Side-chain swaps in a nanobody against a YkgJ family protein

A tyrosine on a helix of the target, a YkgJ family cysteine cluster protein from Chloroflexota, stood out at this site, lying against two phenylalanines of a 123-residue nanobody. All structures and outcomes here were predicted rather than measured, and real binding may differ.

Target sequence: MPTPIIANYTLLPRLAAERRAEFEAMREAIEFDGALNNDALDALVESLAAPIAAAVDCTQCANCCRSLDVCLVPDDVPRLASALLIAPDDVMTRYADRARGEAQDEWAVVPEHPCPFLGGTLCTIYAHRPHACRLYPQFTPDFRYNLEDTIEGASTCPIIYNVLVALAERVEPLPYDEDEDG

Starting nanobody: QVQLQESGGGLVQAGGSLRLSCAASERLSSLSYVGWFRQAPGREREFLAQIRLDGGKIYYAESVKDRTTISRDNAKNTVYLEMNNLNADDTGIYFCAAKRPPGRGFPYGKFYWGQGTQVTVSS

The two are predicted to dock like this:
Amino acid sequence: MPTPIIANYTLLPRLAAERRAEFEAMREAIEFDGALNNDALDALVESLAAPIAAAVDCTQCANCCRSLDVCLVPDDVPRLASALLIAPDDVMTRYADRARGEAQDEWAVVPEHPCPFLGGTLCTIYAHRPHACRLYPQFTPDFRYNLEDTIEGASTCPIIYNVLVALAERVEPLPYDEDEDG
Amino acid sequence: QVQLQESGGGLVQAGGSLRLSCAASERLSSLSYVGWFRQAPGREREFLAQIRLDGGKIYYAESVKDRTTISRDNAKNTVYLEMNNLNADDTGIYFCAAKRPPGRGFPYGKFYWGQGTQVTVSS
């Protein structure tokens, strides 16, 4: 029987810790298996993620907005300035941290937790979200080479946790060369 | 950003050995791992070897593990690949790659590639 989807983010620190050894074993098996088809693995992971992402209501969760630095690229600055009705320089001085971003190989971050743009469980600037927020959680491209980061996200994001469980519990073979499930 | 520079490529006789270097722009201890890959013409990049830098655990691709050694010199911020008993199928561009530990942000896509070094095996 498939494991039920867990939407309650408050359970994730315990649940992810309980499965950590299983997730790490999966990473070791996937990351170094030269016979796996990389693009087909990405397609498989996206196919597992789609129904899980549809089932988890982020407007009731918002845990990434409470927990993580929001990564910024330069193009985010004018978008945020427009949304907040302030000058671009004010976006940088009031919300951004370049040094902390650079330490993480990001152009800048919004380091405040919870995110200053979070209202309850809703983003107050949703239509103007930074690029990183539009993609999160991101599983591909190159899922296998980023699996360490994805595993760390399992204690924060219900979508990440459930995708990793679905992949770890999968009985069908992973896609090797000559697979066509892409 | 982590910058990686491979060196040590060139023409090698079949049955010979290669010794490649990957010099990192920062201390190896700031990285999760450094790995070696190769790409033959018309093929996808193929994993060869990896060394975890937070405990030294080493992984090899099954197809090459009997003739391949990965090692490091922390003082020089350099990771090495040695491969013996080369044949024509070993011809390709050899890349090193590095990954940083997860950060506190949206930590996707921080996998850094070197420029690659050509290895050509002749009979």

That tyrosine was Y145, with the acidic E148 and D149 just beyond it. The binder's CDR3 ran across this stretch and over to the target's D105 and E106, while CDR2 and the framework covered the target's F32. Residues are numbered sequentially along each chain, with no antibody scheme applied.

1. F111W enlarged a CDR3 ring that rested against the target's Y145. Grafting it onto the starting design greatly loosened the predicted grip. The variant had no reliable placement, so there were no new contacts to read, but the indole may have been too bulky for the space beside that tyrosine. F111 stayed.

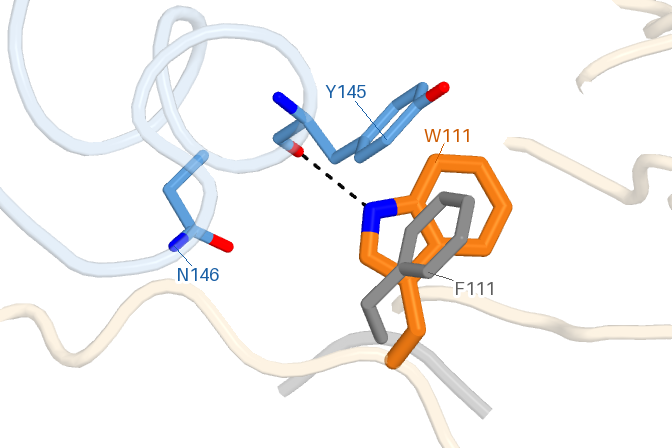
F111W beside target Y145 and N146, with the old side chain in gray, the new one in orange and target residues in blue. Throughout, dashed lines are the polar contacts of just the one model drawn; the discussion ignores those that don't recur across predictions.

2. F106E put an acid in place of the CDR3 ring lying among target L68, D69, V70, A132, C133 and Y136. By the model's reckoning, this variant was a far weaker binder than the running best. Its position was uncertain. Burying a carboxylate in a largely nonpolar patch, next to D69, was probably too costly.

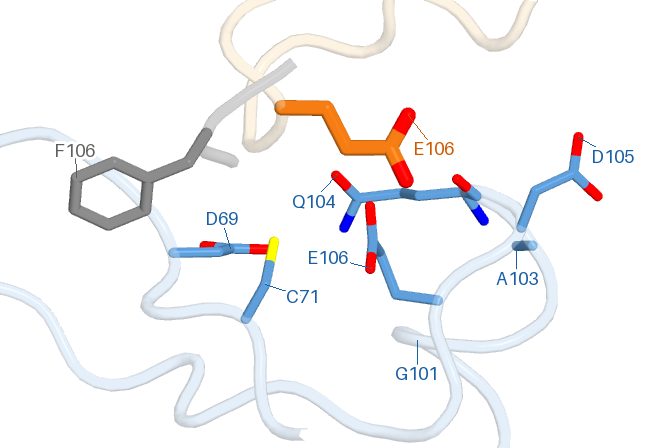
F106E laid onto the earlier design's pose, near target D69, C71, Q104, D105 and E106.

3. R52Y replaced a CDR2 arginine that formed a salt bridge with target E148 but also sat near the positive charge of target R27. Predicted affinity after the swap was sharply reduced, and no convincing complex emerged. The bridge may have been worth more than any relief from repulsion, or the ring may have fitted badly.

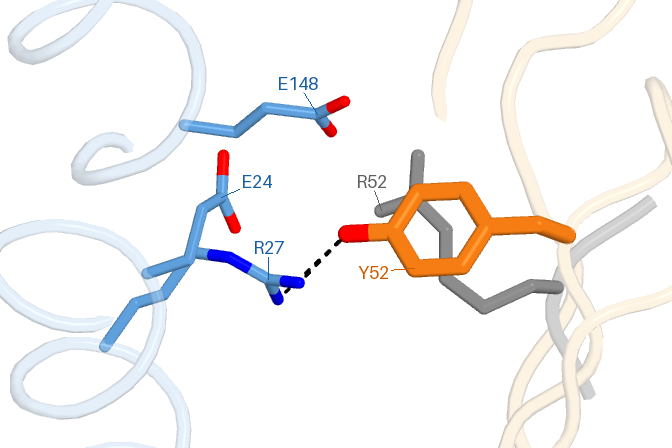
R52Y with target E24, R27 and E148.

4. S32R lengthened a CDR1 residue that was hydrogen-bonded to target E148. Modelled binding improved greatly, and this variant became the running best. The arginine lay along E148 and formed salt bridges with both it and D149, so matching the paired acids was the likely benefit. Elsewhere, the binder's K99 gained hydrogen bonds to target N146 and the Y145 backbone, while its P102 lost contact with target E148 and E152.

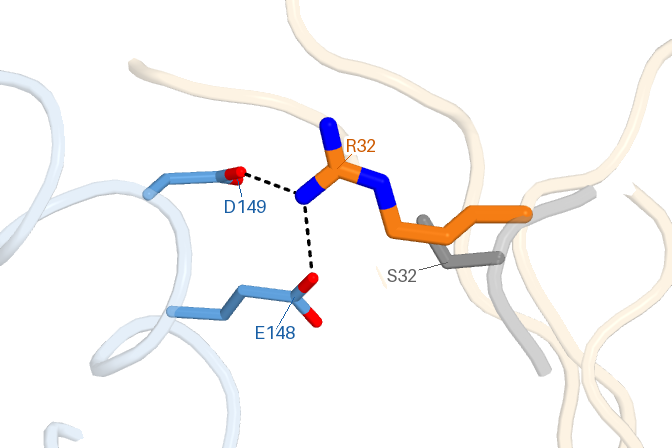
S32R beside target E148 and D149.

5. I58T placed a smaller, polar side chain at a CDR2 position with no steady target contact. Adding it to the running best left the predicted grip about the same. The threonine also stayed clear of the target. A salt bridge appeared between binder K65 and target D177 without evident benefit, and I58 was kept.

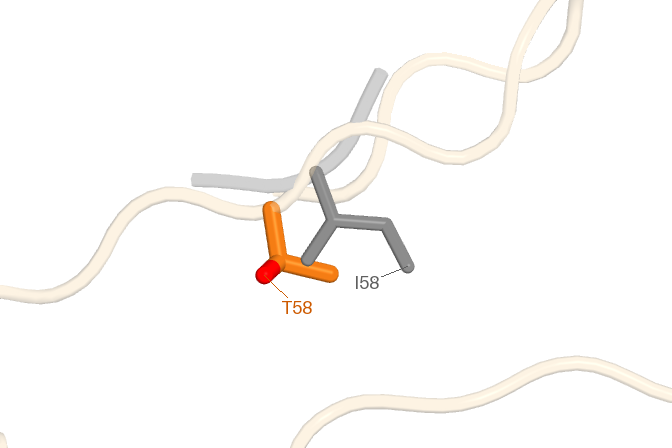
I58T, with no target residue near enough to draw.

6. Y108W widened a CDR3 ring that, in the running best, leaned on target D149. The model judged this variant about as good a binder. The indole met target Q138, F139, T140 and N146 and hydrogen-bonded to T150. Binder K57 and K65 paired with target D181 and D177, though binder E62 also approached D177. The added contacts brought no clear gain, and the swap was dropped.

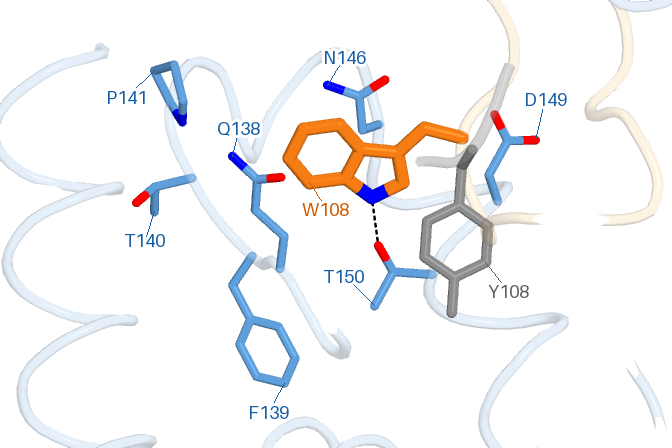
Y108W among target Q138, F139, T140, N146, D149 and T150.

7. F106H made a smaller, more polar ring of the CDR3 phenylalanine, which now touched target C64, L68, V70, A132 and Y136. Computed affinity was essentially unchanged, so F106 remained. Histidine kept A132 and Y136 and picked up C71. Unlike glutamate, it could offer a flat, uncharged face, which was perhaps all this patch needed.

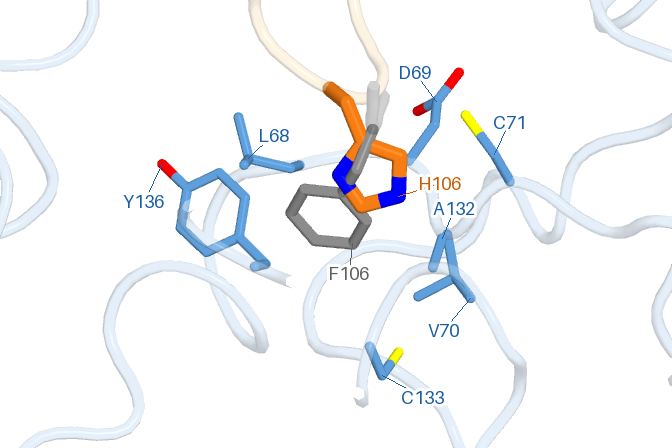
F106H with target L68, V70, C71, A132 and Y136.

8. F106Y added a hydroxyl to the same ring, in its patch between target L68 and Y136. Predicted binding remained comparable, and phenylalanine was again retained. The tyrosine settled against target C71 and A132, supporting the idea that a ring mattered more here than its exact neighbours.

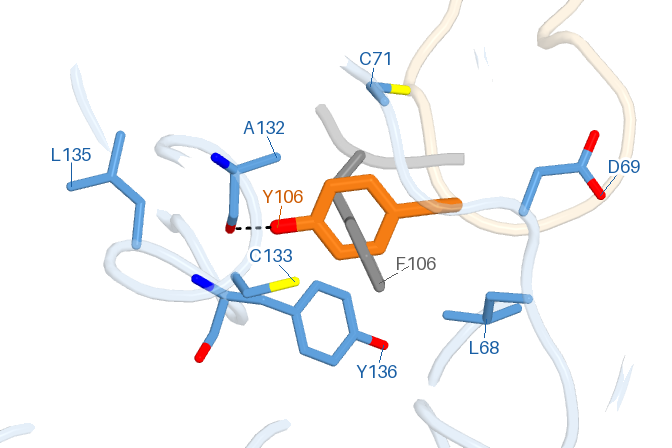
F106Y near target L68, C71, A132 and Y136.

9. Y108N exchanged the CDR3 ring on target D149 for a short amide. Grafted onto the running best, it made little difference to the expected grip and was not kept. The asparagine only grazed target Q138, N146, D149 and T150, suggesting that the ring had contributed little overall.

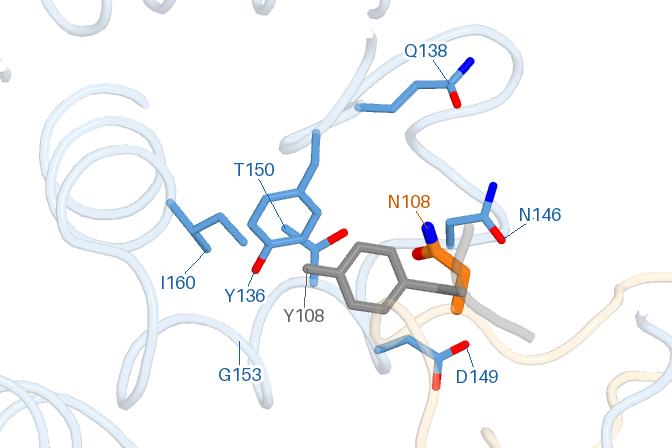
Y108N with target Q138, N146, D149 and T150.

10. R32Y put a neutral ring where the CDR1 arginine bridged target E148 and D149. By the model's estimate, the variant was a much weaker binder than the running best, and it could not be placed with any certainty. Since both serine and tyrosine did far worse than arginine, positive charge seemed a better explanation than bulk.

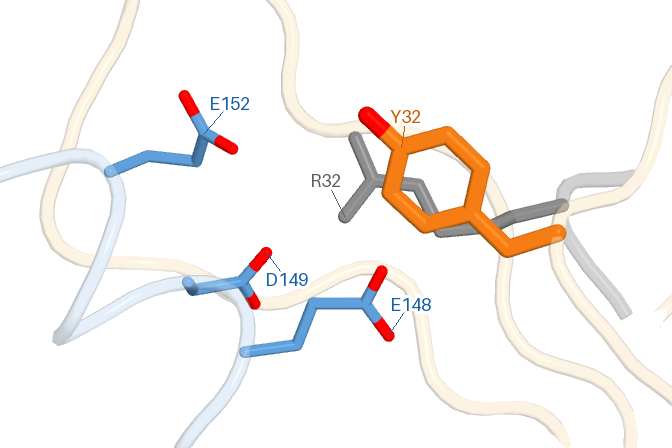
R32Y beside target E148, D149 and E152.

11. K110H altered a CDR3 lysine that lay against target D105 and formed a salt bridge with E106. Predicted affinity held about level, and lysine stayed. Histidine kept the D105 contact and hydrogen-bonded to that residue's backbone and to E106, which plausibly made up for the lost ion pair.

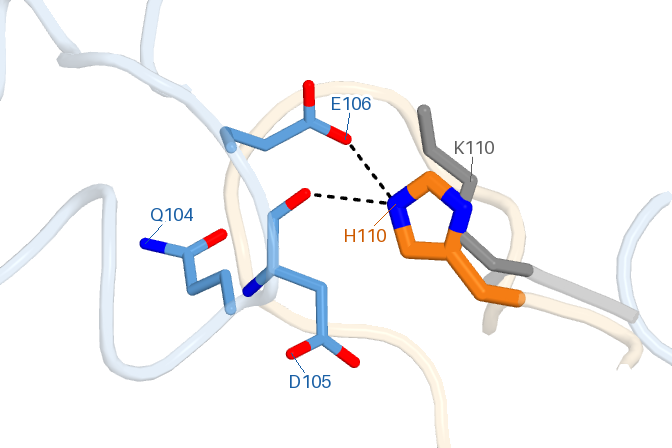
K110H with target Q104, D105 and E106.

12. K99M removed the charged tip of a CDR3 lysine that bridged to target D149 and hydrogen-bonded to N146 and the Y145 backbone. Binding deteriorated severely in the model. Methionine scarcely reached those partners, and binder Y108 and G109 lost their contacts with D149, as did K110 with target D105. New contacts from binder R45 to target D142 and from Y108 to target F139 did not compensate. The lysine probably held the surrounding loop in place.

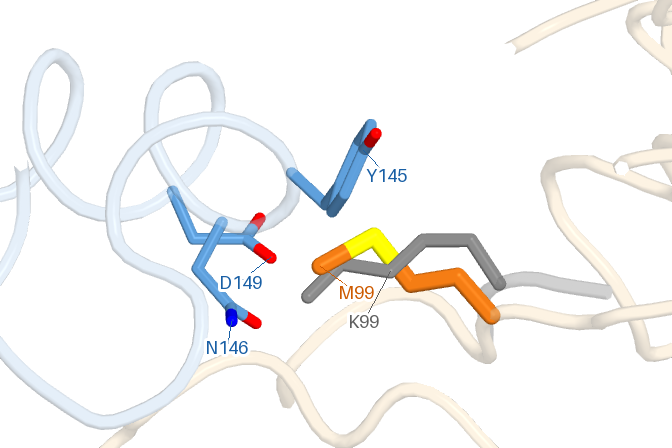
K99M facing target Y145, N146 and D149.

13. Y59F took the hydroxyl off a CDR2 tyrosine resting on target F32. Introducing it into the running best left the computed grip much as it was. Phenylalanine made the same contact, so the hydroxyl appeared dispensable, but the swap was not carried forward.

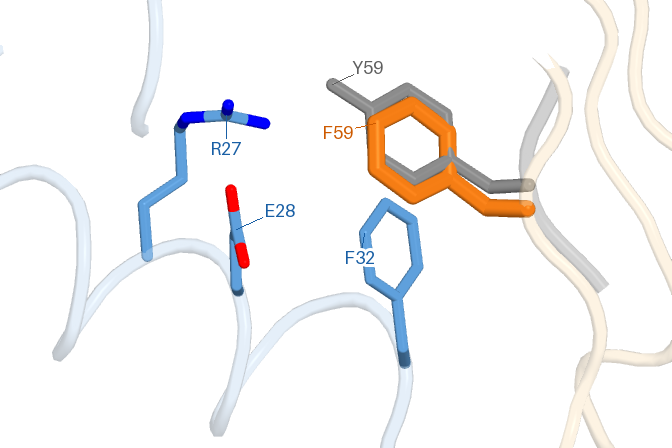
Y59F near target R27, E28 and F32.

14. Y108F likewise trimmed the CDR3 tyrosine lying on target D149. The model rated this variant roughly on a par with the running best, which stood. The ring contacted target N146, D149 and T150. With tryptophan and asparagine also tolerated, this position looked undemanding.

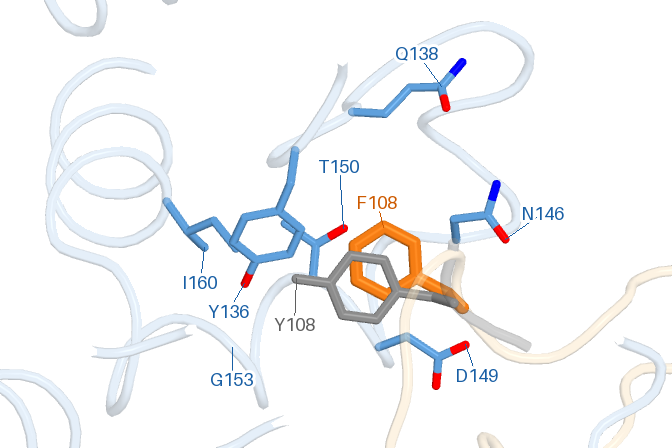
Y108F among target Y136, Q138, N146, D149 and T150.

15. Y59E substituted an acid for the CDR2 ring covering target F32. Expected affinity fell steeply, and the model gave no trustworthy arrangement of the pair. Given that phenylalanine had sufficed, the likely causes were loss of ring packing and a new negative charge near target E28.

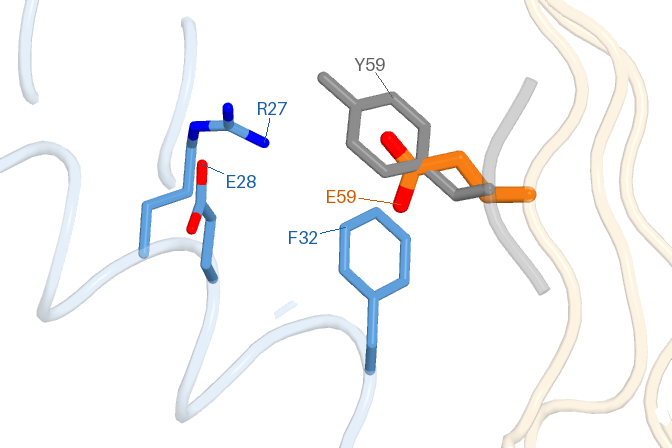
Y59E with target R27, E28 and F32.

16. G103L gave a side chain to a CDR3 glycine that only brushed target Q104. Predicted binding improved, and the variant, carrying S32R as well, became the running best. Leucine packed against Q104 and hydrogen-bonded to it through the backbone. The backbone of binder R104 switched its bond from target Q104 to target R100, and the two arginines' charges were no longer close. Binder G105 gained a backbone bond with target D69, and binder F106 reached target R100. Both the added packing and the resettled loop may have helped.

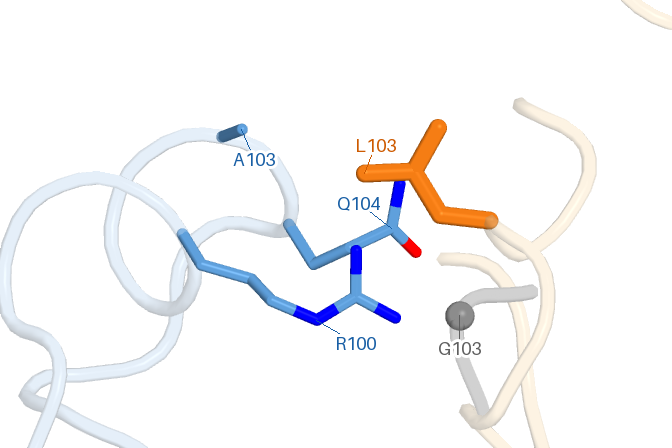
G103L beside target R100, A103 and Q104.

17. G109N replaced a CDR3 glycine whose backbone hydrogen-bonded to target D149. Grafting it onto the running best loosened the predicted grip, so glycine stayed. Asparagine touched target N146, but the backbone bond disappeared, as did the contacts of binder Y108 with N146 and binder F106 with target R100. The side chain probably nudged the loop out of position.

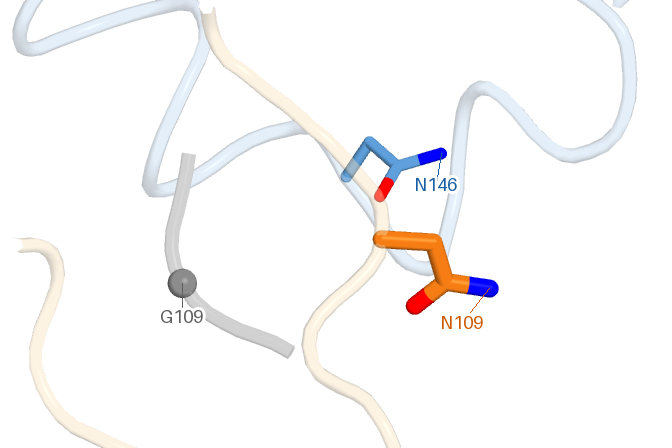
G109N near target N146, with the old binder laid onto the new pose.

18. R32Y, this time alongside L103, replaced the CDR1 arginine still paired with target E148 and D149. By the model's reckoning, this was a far weaker binder than the running best, again with no dependable placement. The leucine apparently could not offset the lost salt bridges.

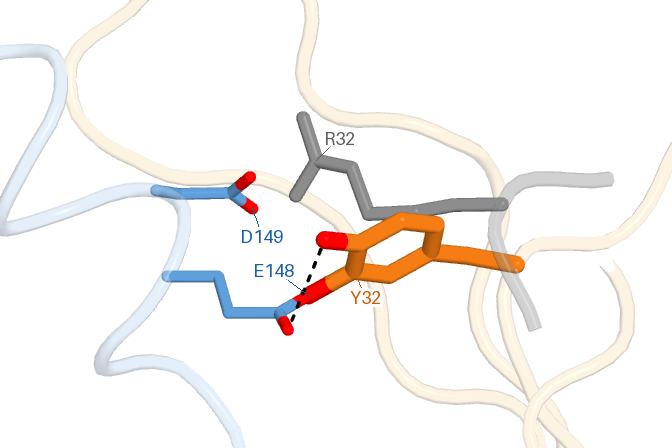
R32Y with target E148 and D149.

The best design overall carried S32R and G103L. It was predicted to bind far better than the starting nanobody, and its interface was modelled with confidence.

Final nanobody: QVQLQESGGGLVQAGGSLRLSCAASERLSSLRYVGWFRQAPGREREFLAQIRLDGGKIYYAESVKDRTTISRDNAKNTVYLEMNNLNADDTGIYFCAAKRPPLRGFPYGKFYWGQGTQVTVSS

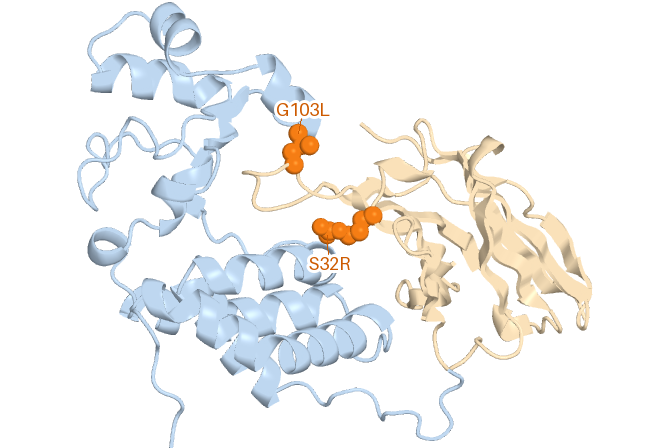
The final complex, with the target in pale blue, the binder in pale orange and the side chains changed by S32R and G103L as orange spheres.

Above all, the predictions favored positive charge facing the target's E148 and D149, supplied by arginine at binder positions 32 and 52 and lysine at 99. Every neutral alternative tried at those positions did far worse. Around that centre they favored aromatic rings: phenylalanine at 111 against target Y145, tyrosine or phenylalanine at 59 against target F32, and phenylalanine, tyrosine or histidine at 106, though the last two were tried only before G103L shifted that ring's contacts.

Within CDR3, they preferred leucine to glycine at 103, beside target Q104, and glycine to asparagine at 109, where the backbone met target D149. Binder positions 58, 108 and 110 accepted the swaps tried without gaining from them, even when contacts were added. The changes to avoid, on these predictions, were acids at 59 or 106, tryptophan at 111, asparagine at 109, and loss of the positive charge at 32, 52 or 99.